# Mutating a minibinder against a Granulicella NUDIX protein

The target is a NUDIX domain-containing protein from an unclassified Granulicella.

Target sequence: MARDRETIEAREYPVRPIPGVGAVVLREHDGRSEVLLVRRARAPLAGTWSLPGGAIELGETVAEACVREVCEETGLEVAVVEPIETFDIILRDAGGAVQYHYLIVDMLCAAQGGELRAGEDASEAVWASTEGVLERGEFALTERACTVIRRAMQRSVGLG

Starting binder: DESEEEEELEEMFMEQYERLLEAAENSKNEEELRANLQQLDDLYEVFGFLAKDLEEEEEEEEEQ

A model of the two together, with the target as the first chain:
Amino acid sequence: MARDRETIEAREYPVRPIPGVGAVVLREHDGRSEVLLVRRARAPLAGTWSLPGGAIELGETVAEACVREVCEETGLEVAVVEPIETFDIILRDAGGAVQYHYLIVDMLCAAQGGELRAGEDASEAVWASTEGVLERGEFALTERACTVIRRAMQRSVGLG
Amino acid sequence: DESEEEEELEEMFMEQYERLLEAAENSKNEEELRANLQQLDDLYEVFGFLAKDLEEEEEEEEEQ
């Protein structure tokens, strides 16, 4: 069926950008602004934290992919509020050729229901303090993740 | 085999990581250093997405 080496090779030196989504799920809880994070269980990058997200599947809108990825990874049901930003992630090999190319749409989301749980491919899913993430470097997120969380907070003032 | 695929992804990640780290160490100025560090940040993002693609296909196979 899916030959995993073929899947990996389809993403390397692609004929087109690969579309993906990231979800910034914000809430206010006990007077504290929090963002939903997931911890990766498997190699590569086992133990690292990130925003929920993944590739957009054929036939999905960006919003549908976002809702699906959050549910799969955390068990939560979310509503998409609005897009925050797009990112062009372009990695080149030593010869300068485009080796990987992702177009990522990050979406502001709000929790609607469900019970928080780690999906099968995550070791943990948590509500993290945005102050801890952004001001203290807790969870060691990528710069792009921190950027989009900050921008989401600026847009979501009063989401509560 | 999931273990073999995880090892392949880890090896691919480390190969790119080492190359990009060396490029950052050899940067000639602040602008070049910033660009190289951005590539390292992007590497983490790329491999995060790659790993999720692989895991999603495994779930589809298990449903059968």

Every structure and binding outcome described here is computed rather than measured.

## 1. L54F

With L54F present, the binder's predicted hold on the target stays about the same. In helix 2, leucine rests against target D4, whereas phenylalanine meets target I8, apparently an even trade. The starting design remains the current lead.

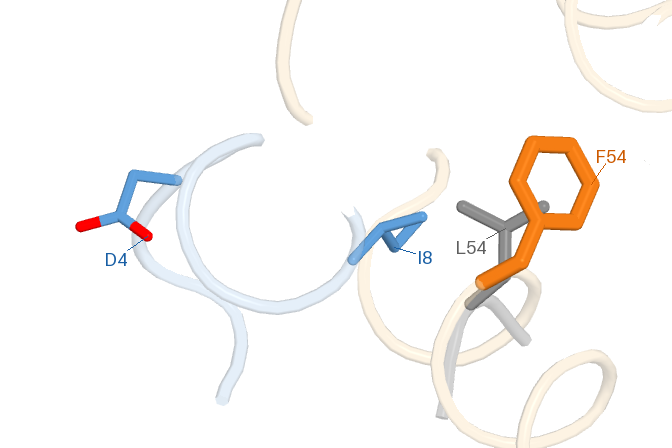
L54F beside target D4 and I8, with the old side chain gray, the new one orange and target residues blue. Only one of the repeated predictions is pictured each time, with dashes for its possible hydrogen bonds; the text counts only contacts that most of the models share.

## 2. E59R

Consider E59R. Relative to the current lead, predicted affinity is raised. This helix 2 glutamate sits near acidic target residues E72, E120 and D121, and arginine forms a salt bridge with D121. Replacing repulsion with attraction probably explains the gain. E59R is carried forward.

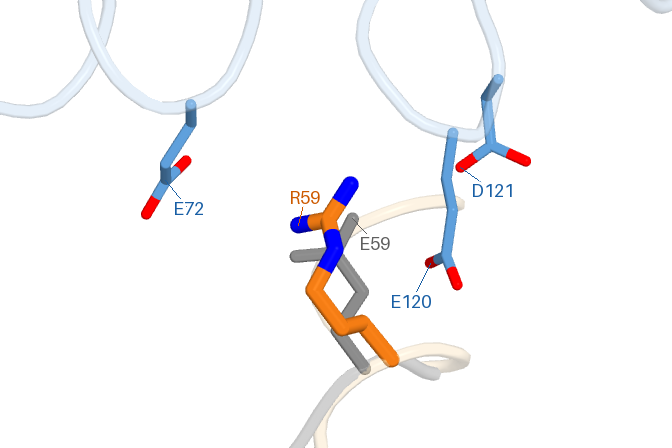
E59R with target E72, E120 and D121.

## 3. E57K

Modeled here is E57K, which appears to leave binding unaffected. The binder's helix 2 glutamate hydrogen-bonds to target T7, while lysine finds no lasting partner. Those bonds seem dispensable, but the current lead stays.

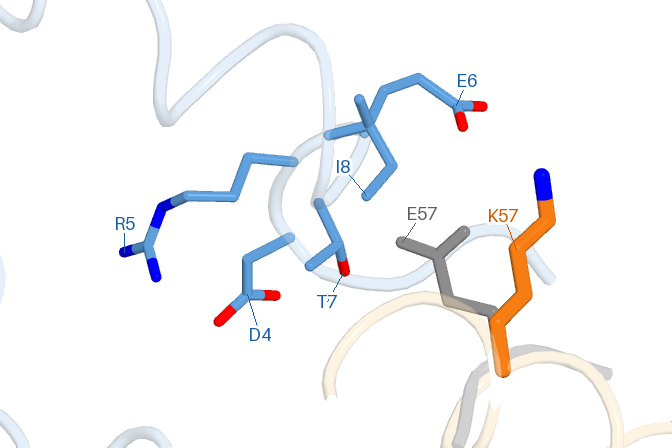
Binder E57K beside target D4 through I8.

## 4. E6L

E6L on the binder leaves predicted binding level with the current lead. Helix 1 gives up a salt bridge to target R42, and leucine only grazes the R42–P44 loop. Exposed salt bridges often contribute little, which may apply here. The mutation is not kept.

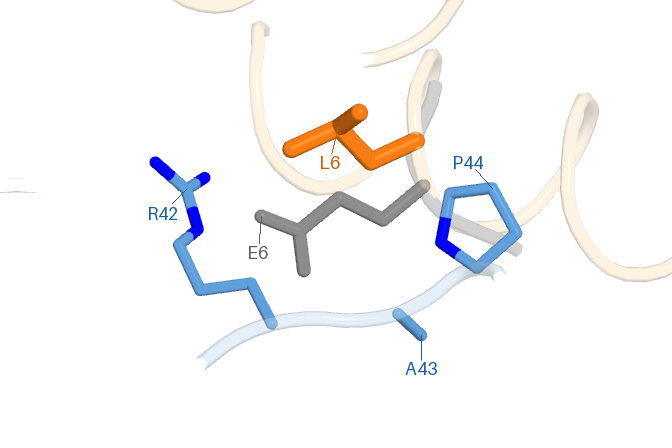
Binder E6L with target R42, A43 and P44.

## 5. E55Q

For predicted binding, E55Q is neutral and is set aside. Glutamine on helix 2 still touches target D121, but loses both the charge conflict with it and the salt bridge to target R40. The two effects may cancel.

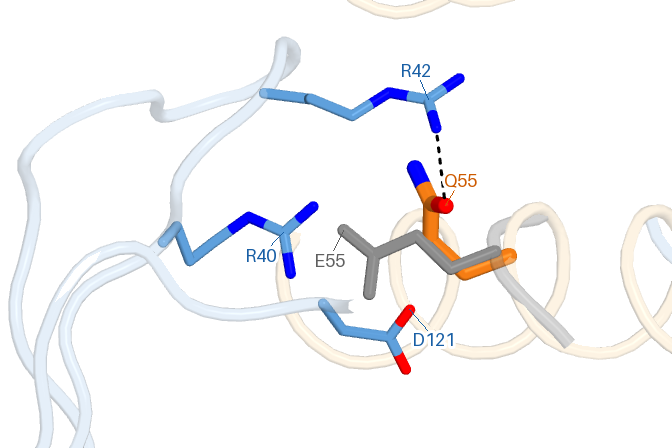
E55Q with target R40, R42 and D121.

## 6. V46W

Once V46W is present, the binder's hold is expected to loosen. Valine on helix 2 nestles against target strand residues L91, Y100 and Y102. Tryptophan instead meets I89 and L91, the binder shifts, and its R19 leaves target R92–A94. The large ring probably does not fit, and valine stays.

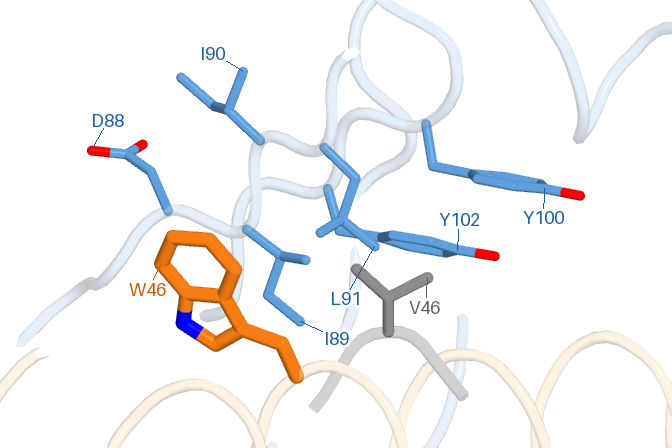
V46W with target I89, L91, Y100 and Y102.

## 7. F47Y, E56R and E57R

Consider F47Y, E56R and E57R together. Predicted affinity is neither raised nor lowered, so none is adopted. On helix 2, R56 replaces repulsion from target E72 with salt bridges to target E57, E69 and E72, though it nears the positive R68. Binder R57 loses the hydrogen bonds to target T7, and binder Y47 touches the target as lightly as phenylalanine does. Gains and losses may offset each other.

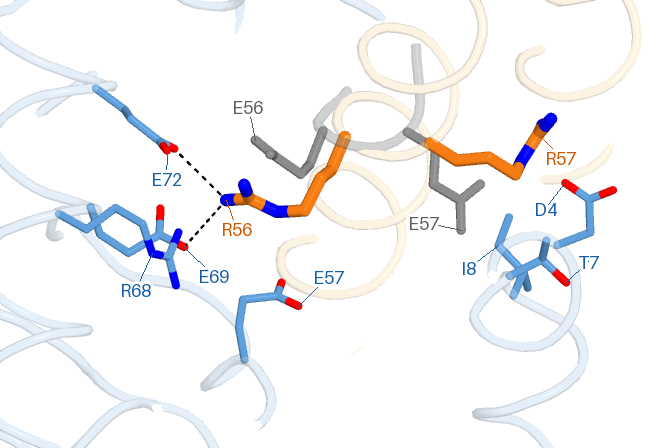
Binder E56R and E57R with target T7, E57, R68, E69 and E72.

## 8. R19V, F49W and L54I

This variant models R19V, F49W and L54I, which together appear to impair binding and are dropped. On helix 2, W49 adds contacts with target V21 and G53, and I54 settles against target D4, T7 and I8. On helix 1, however, V19 loses arginine's hydrogen bond to the target R92 backbone, and binder Q39 loses its backbone bonds too. Added packing may not repay these losses, though no single mutation can be blamed.

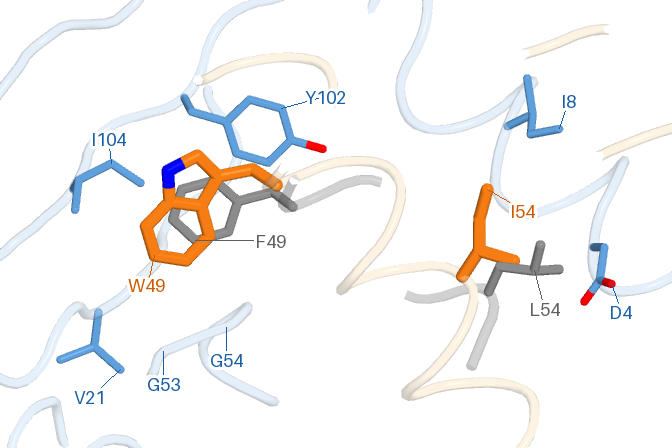
F49W and L54I with target D4, I8, V21, G53 and Y102.

## 9. Q16T

With Q16T on the binder, computed binding is flat. Glutamine on helix 1 hydrogen-bonds to target Q99, which the shorter threonine scarcely reaches. That bond seems to matter little, and the current lead stands.

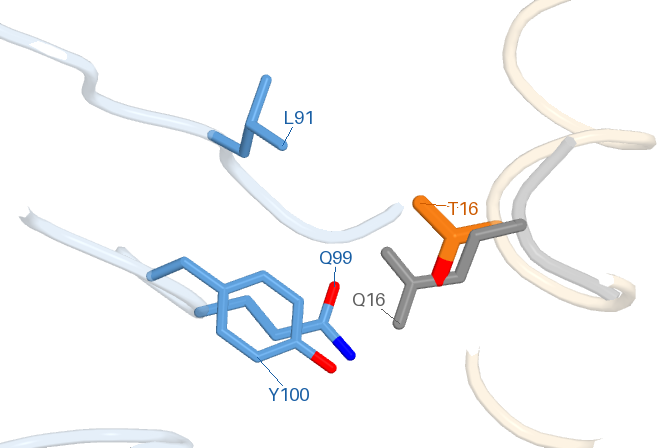
Q16T with target L91, Q99 and Y100.

## 10. F49L

For modeled binding, F49L is neutral. Leucine on helix 2 keeps contact with target G54 and Y102 but loses I104. A smaller hydrophobic side chain apparently suffices, although the current lead retains phenylalanine.

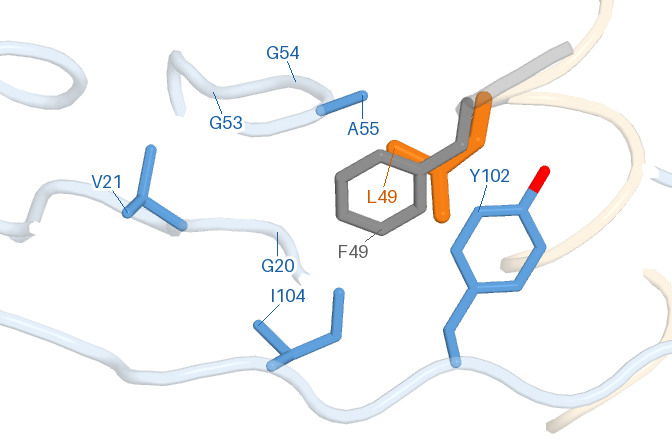
F49L with target G54, Y102 and I104.

## 11. F13H, R59K and E61R

When F13H, R59K and E61R are present, the predicted hold loosens sharply. On helix 1, phenylalanine's contact with target L45 gives way to histidine's with P44. On helix 2, K59 preserves the salt bridge to target D121, and R61, like the glutamate it replaces, has no stable partner. Lost hydrophobic packing may contribute, as may the backbone bonds lost by binder Q39, but the causes cannot be separated. All are discarded.

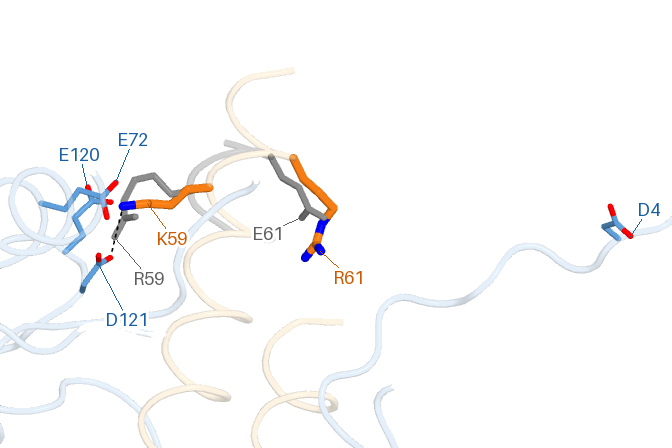
R59K and E61R with target D4, E72, E120 and D121.

## 12. E6D, D42N and L50I

Consider E6D, D42N and L50I. Expected affinity is about that of the current lead, which stays. On helix 1, D6 maintains the salt bridge to target R42. On helix 2, N42 adds a hydrogen bond to the target I90 backbone, while I50 keeps target R11 and Y100 but loses I8. These conservative changes seem to balance.

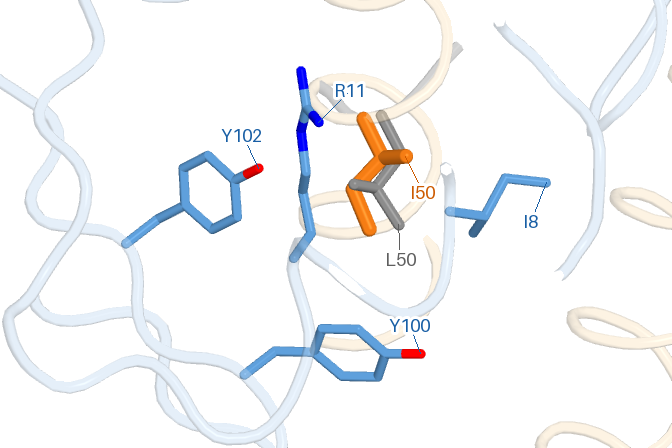
L50I with target I8, R11, Y100 and Y102.

## 13. A51Q

The mutation modeled here is A51Q, and binding appears unaffected. Alanine on helix 2 touches target R40 and P44, whereas glutamine keeps only P44. Binder E55 loses a salt bridge as binder K52 gains one, perhaps in compensation. Alanine is retained.

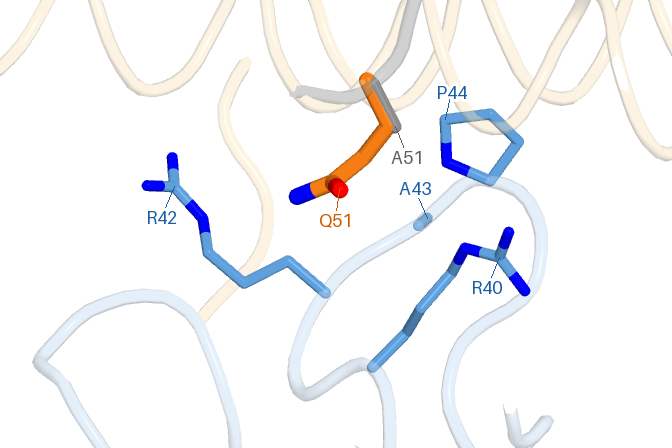
A51Q with target R40, R42, A43 and P44.

## 14. F13Y, D53N and E58Y

F13Y, D53N and E58Y on the binder send predicted binding down. On helix 1, Y13 keeps target L45 and adds P44. On helix 2, N53 and Y58 forfeit salt bridges to target R11 and R42, respectively. Removing acids that face arginines is a plausible cause, though neither change is tested alone. The variant is dropped.

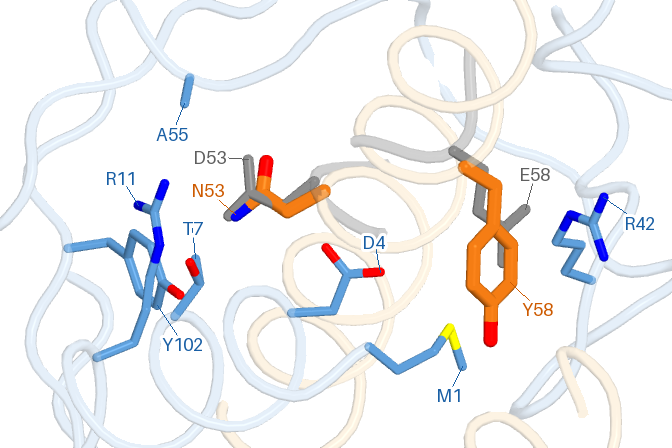
D53N and E58Y with target T7, R11, R42 and A55.

## 15. E45D

For computed binding, E45D is neutral and is not adopted. The shorter acid on helix 2 preserves contacts with target I89 and T142 and adds a salt bridge to R144. Binder D41 loses its hydrogen bond to that arginine's backbone, possibly canceling the benefit.

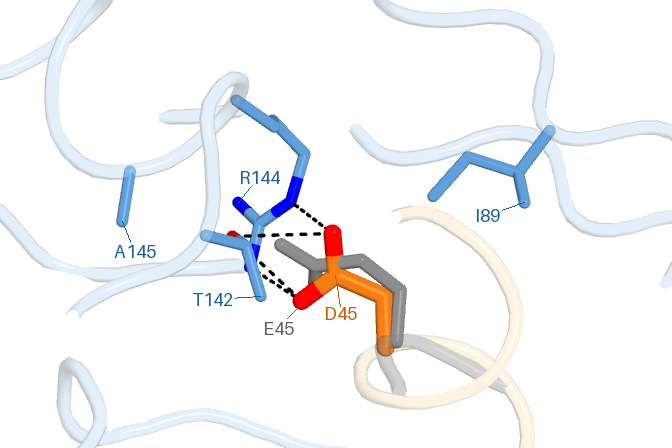
E45D with target I89, T142, R144 and A145.

## 16. D42N, D53E and E56R

Provided D42N, D53E and E56R are present, the binder's hold is predicted to tighten. All lie on helix 2 and enter the current lead. N42 adds a hydrogen bond to the target I90 backbone. The longer E53 keeps the salt bridge to target R11, trades T7 for A55 and hydrogen-bonds to Y102. R56 replaces repulsion from target E72 with salt bridges to target E57 and E72.

D42N and E56R each appear earlier in neutral variants, which makes D53E tempting to credit. Their companions there differ, however, so the gain can only be assigned to the combination.

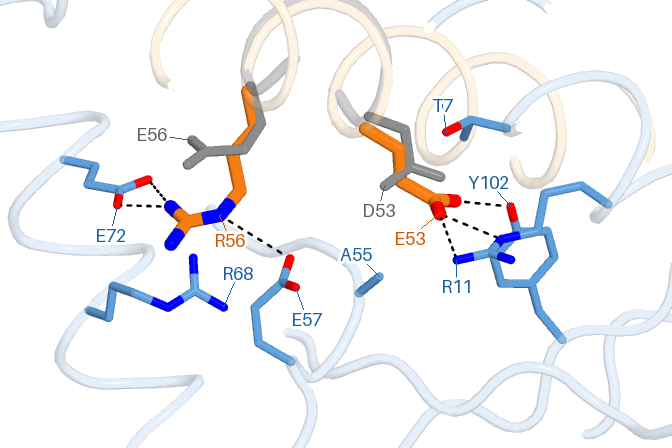
D53E and E56R with target R11, A55, E57, E72 and Y102.

## 17. F47Q

Consider F47Q. Relative to the current lead, predicted affinity is lowered. Phenylalanine on helix 2 lies against target P44 and Y100, while glutamine retains only P44. Since tyrosine is tolerated in variant 7, this site probably prefers an aromatic ring to a flexible amide. Phenylalanine stays.

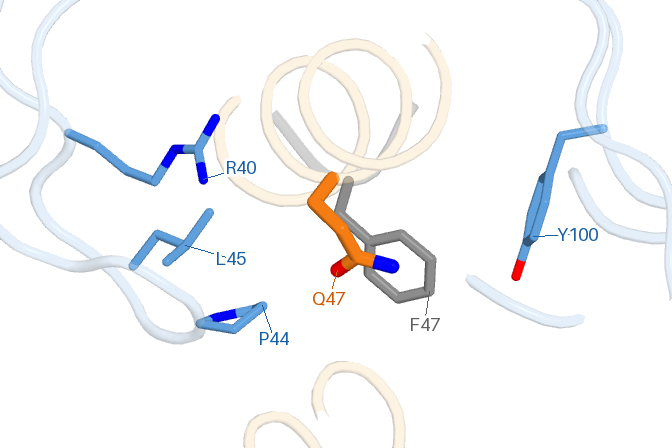
F47Q with target R40, P44, L45 and Y100.

## 18. E53Y, L54K and E61W

Modeled together, E53Y, L54K and E61W appear to impair binding severely. On helix 2, Y53 still touches target R11 but loses the salt bridge and the hydrogen bond to target Y102. K54 moves from target D4 to I8, and W61 gives up the current lead's salt bridge to target R3. Lost charge pairing is a likely contributor, though individual effects are unresolved. None is kept.

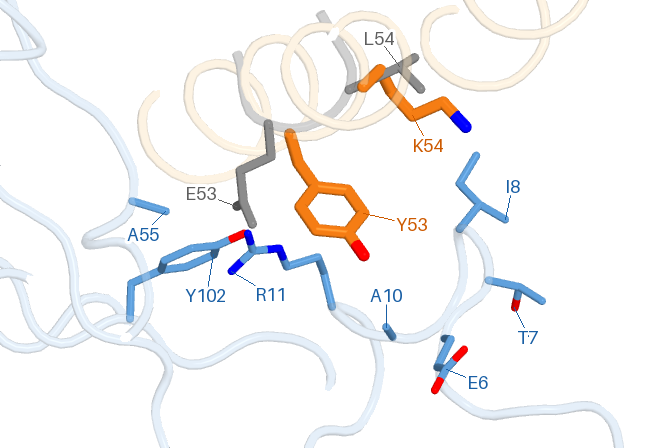
E53Y and L54K with target I8, R11, A55 and Y102.

## What this target wants from a binder

The best design is variant 16, which carries D42N, D53E, E56R and E59R. Its modeled interface is confident, and it is predicted to bind far better than the starting design.

Final binder: DESEEEEELEEMFMEQYERLLEAAENSKNEEELRANLQQLDNLYEVFGFLAKELEREEREEEEQ

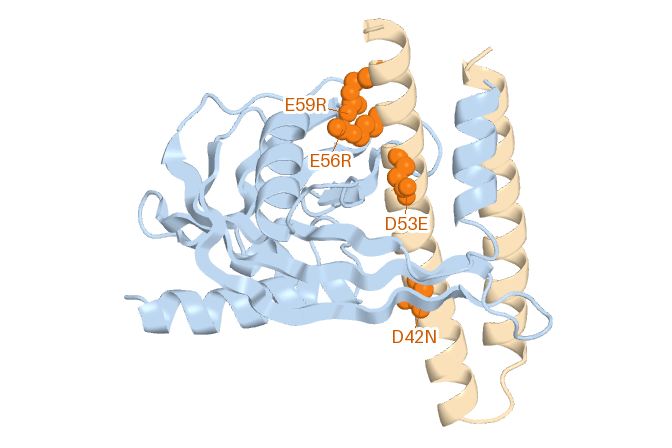
The final complex, with the target pale blue, the binder pale orange and the side chains that differ from the start as orange spheres.

The predictions favor matched charges along binder helix 2. The clearest case is arginine at 59, facing target D121 and E72. Also favored, as a group, are arginine at 56 near target E57 and E72, glutamate at 53 against target R11 and Y102, and asparagine at 42 beside the target I90 backbone.

In the hydrophobic center, the models favor a compact residue at binder position 46, an aromatic ring at 47 against target P44 and Y100, and phenylalanine or leucine at 49. Binder F13 covers target L45, while binder R19 and Q39 hydrogen-bond to the target backbone. These seem worth preserving, although the evidence comes from combined mutations and Q39's bonds are also lost in neutral variants.

The predictions argue against tryptophan at 46, glutamine at 47, and combinations that remove the acid at 53 along with that at 58 or 61. They tolerate the single mutations tried at binder positions 6, 16, 45, 51, 54, 55 and 57, but show no gain from them.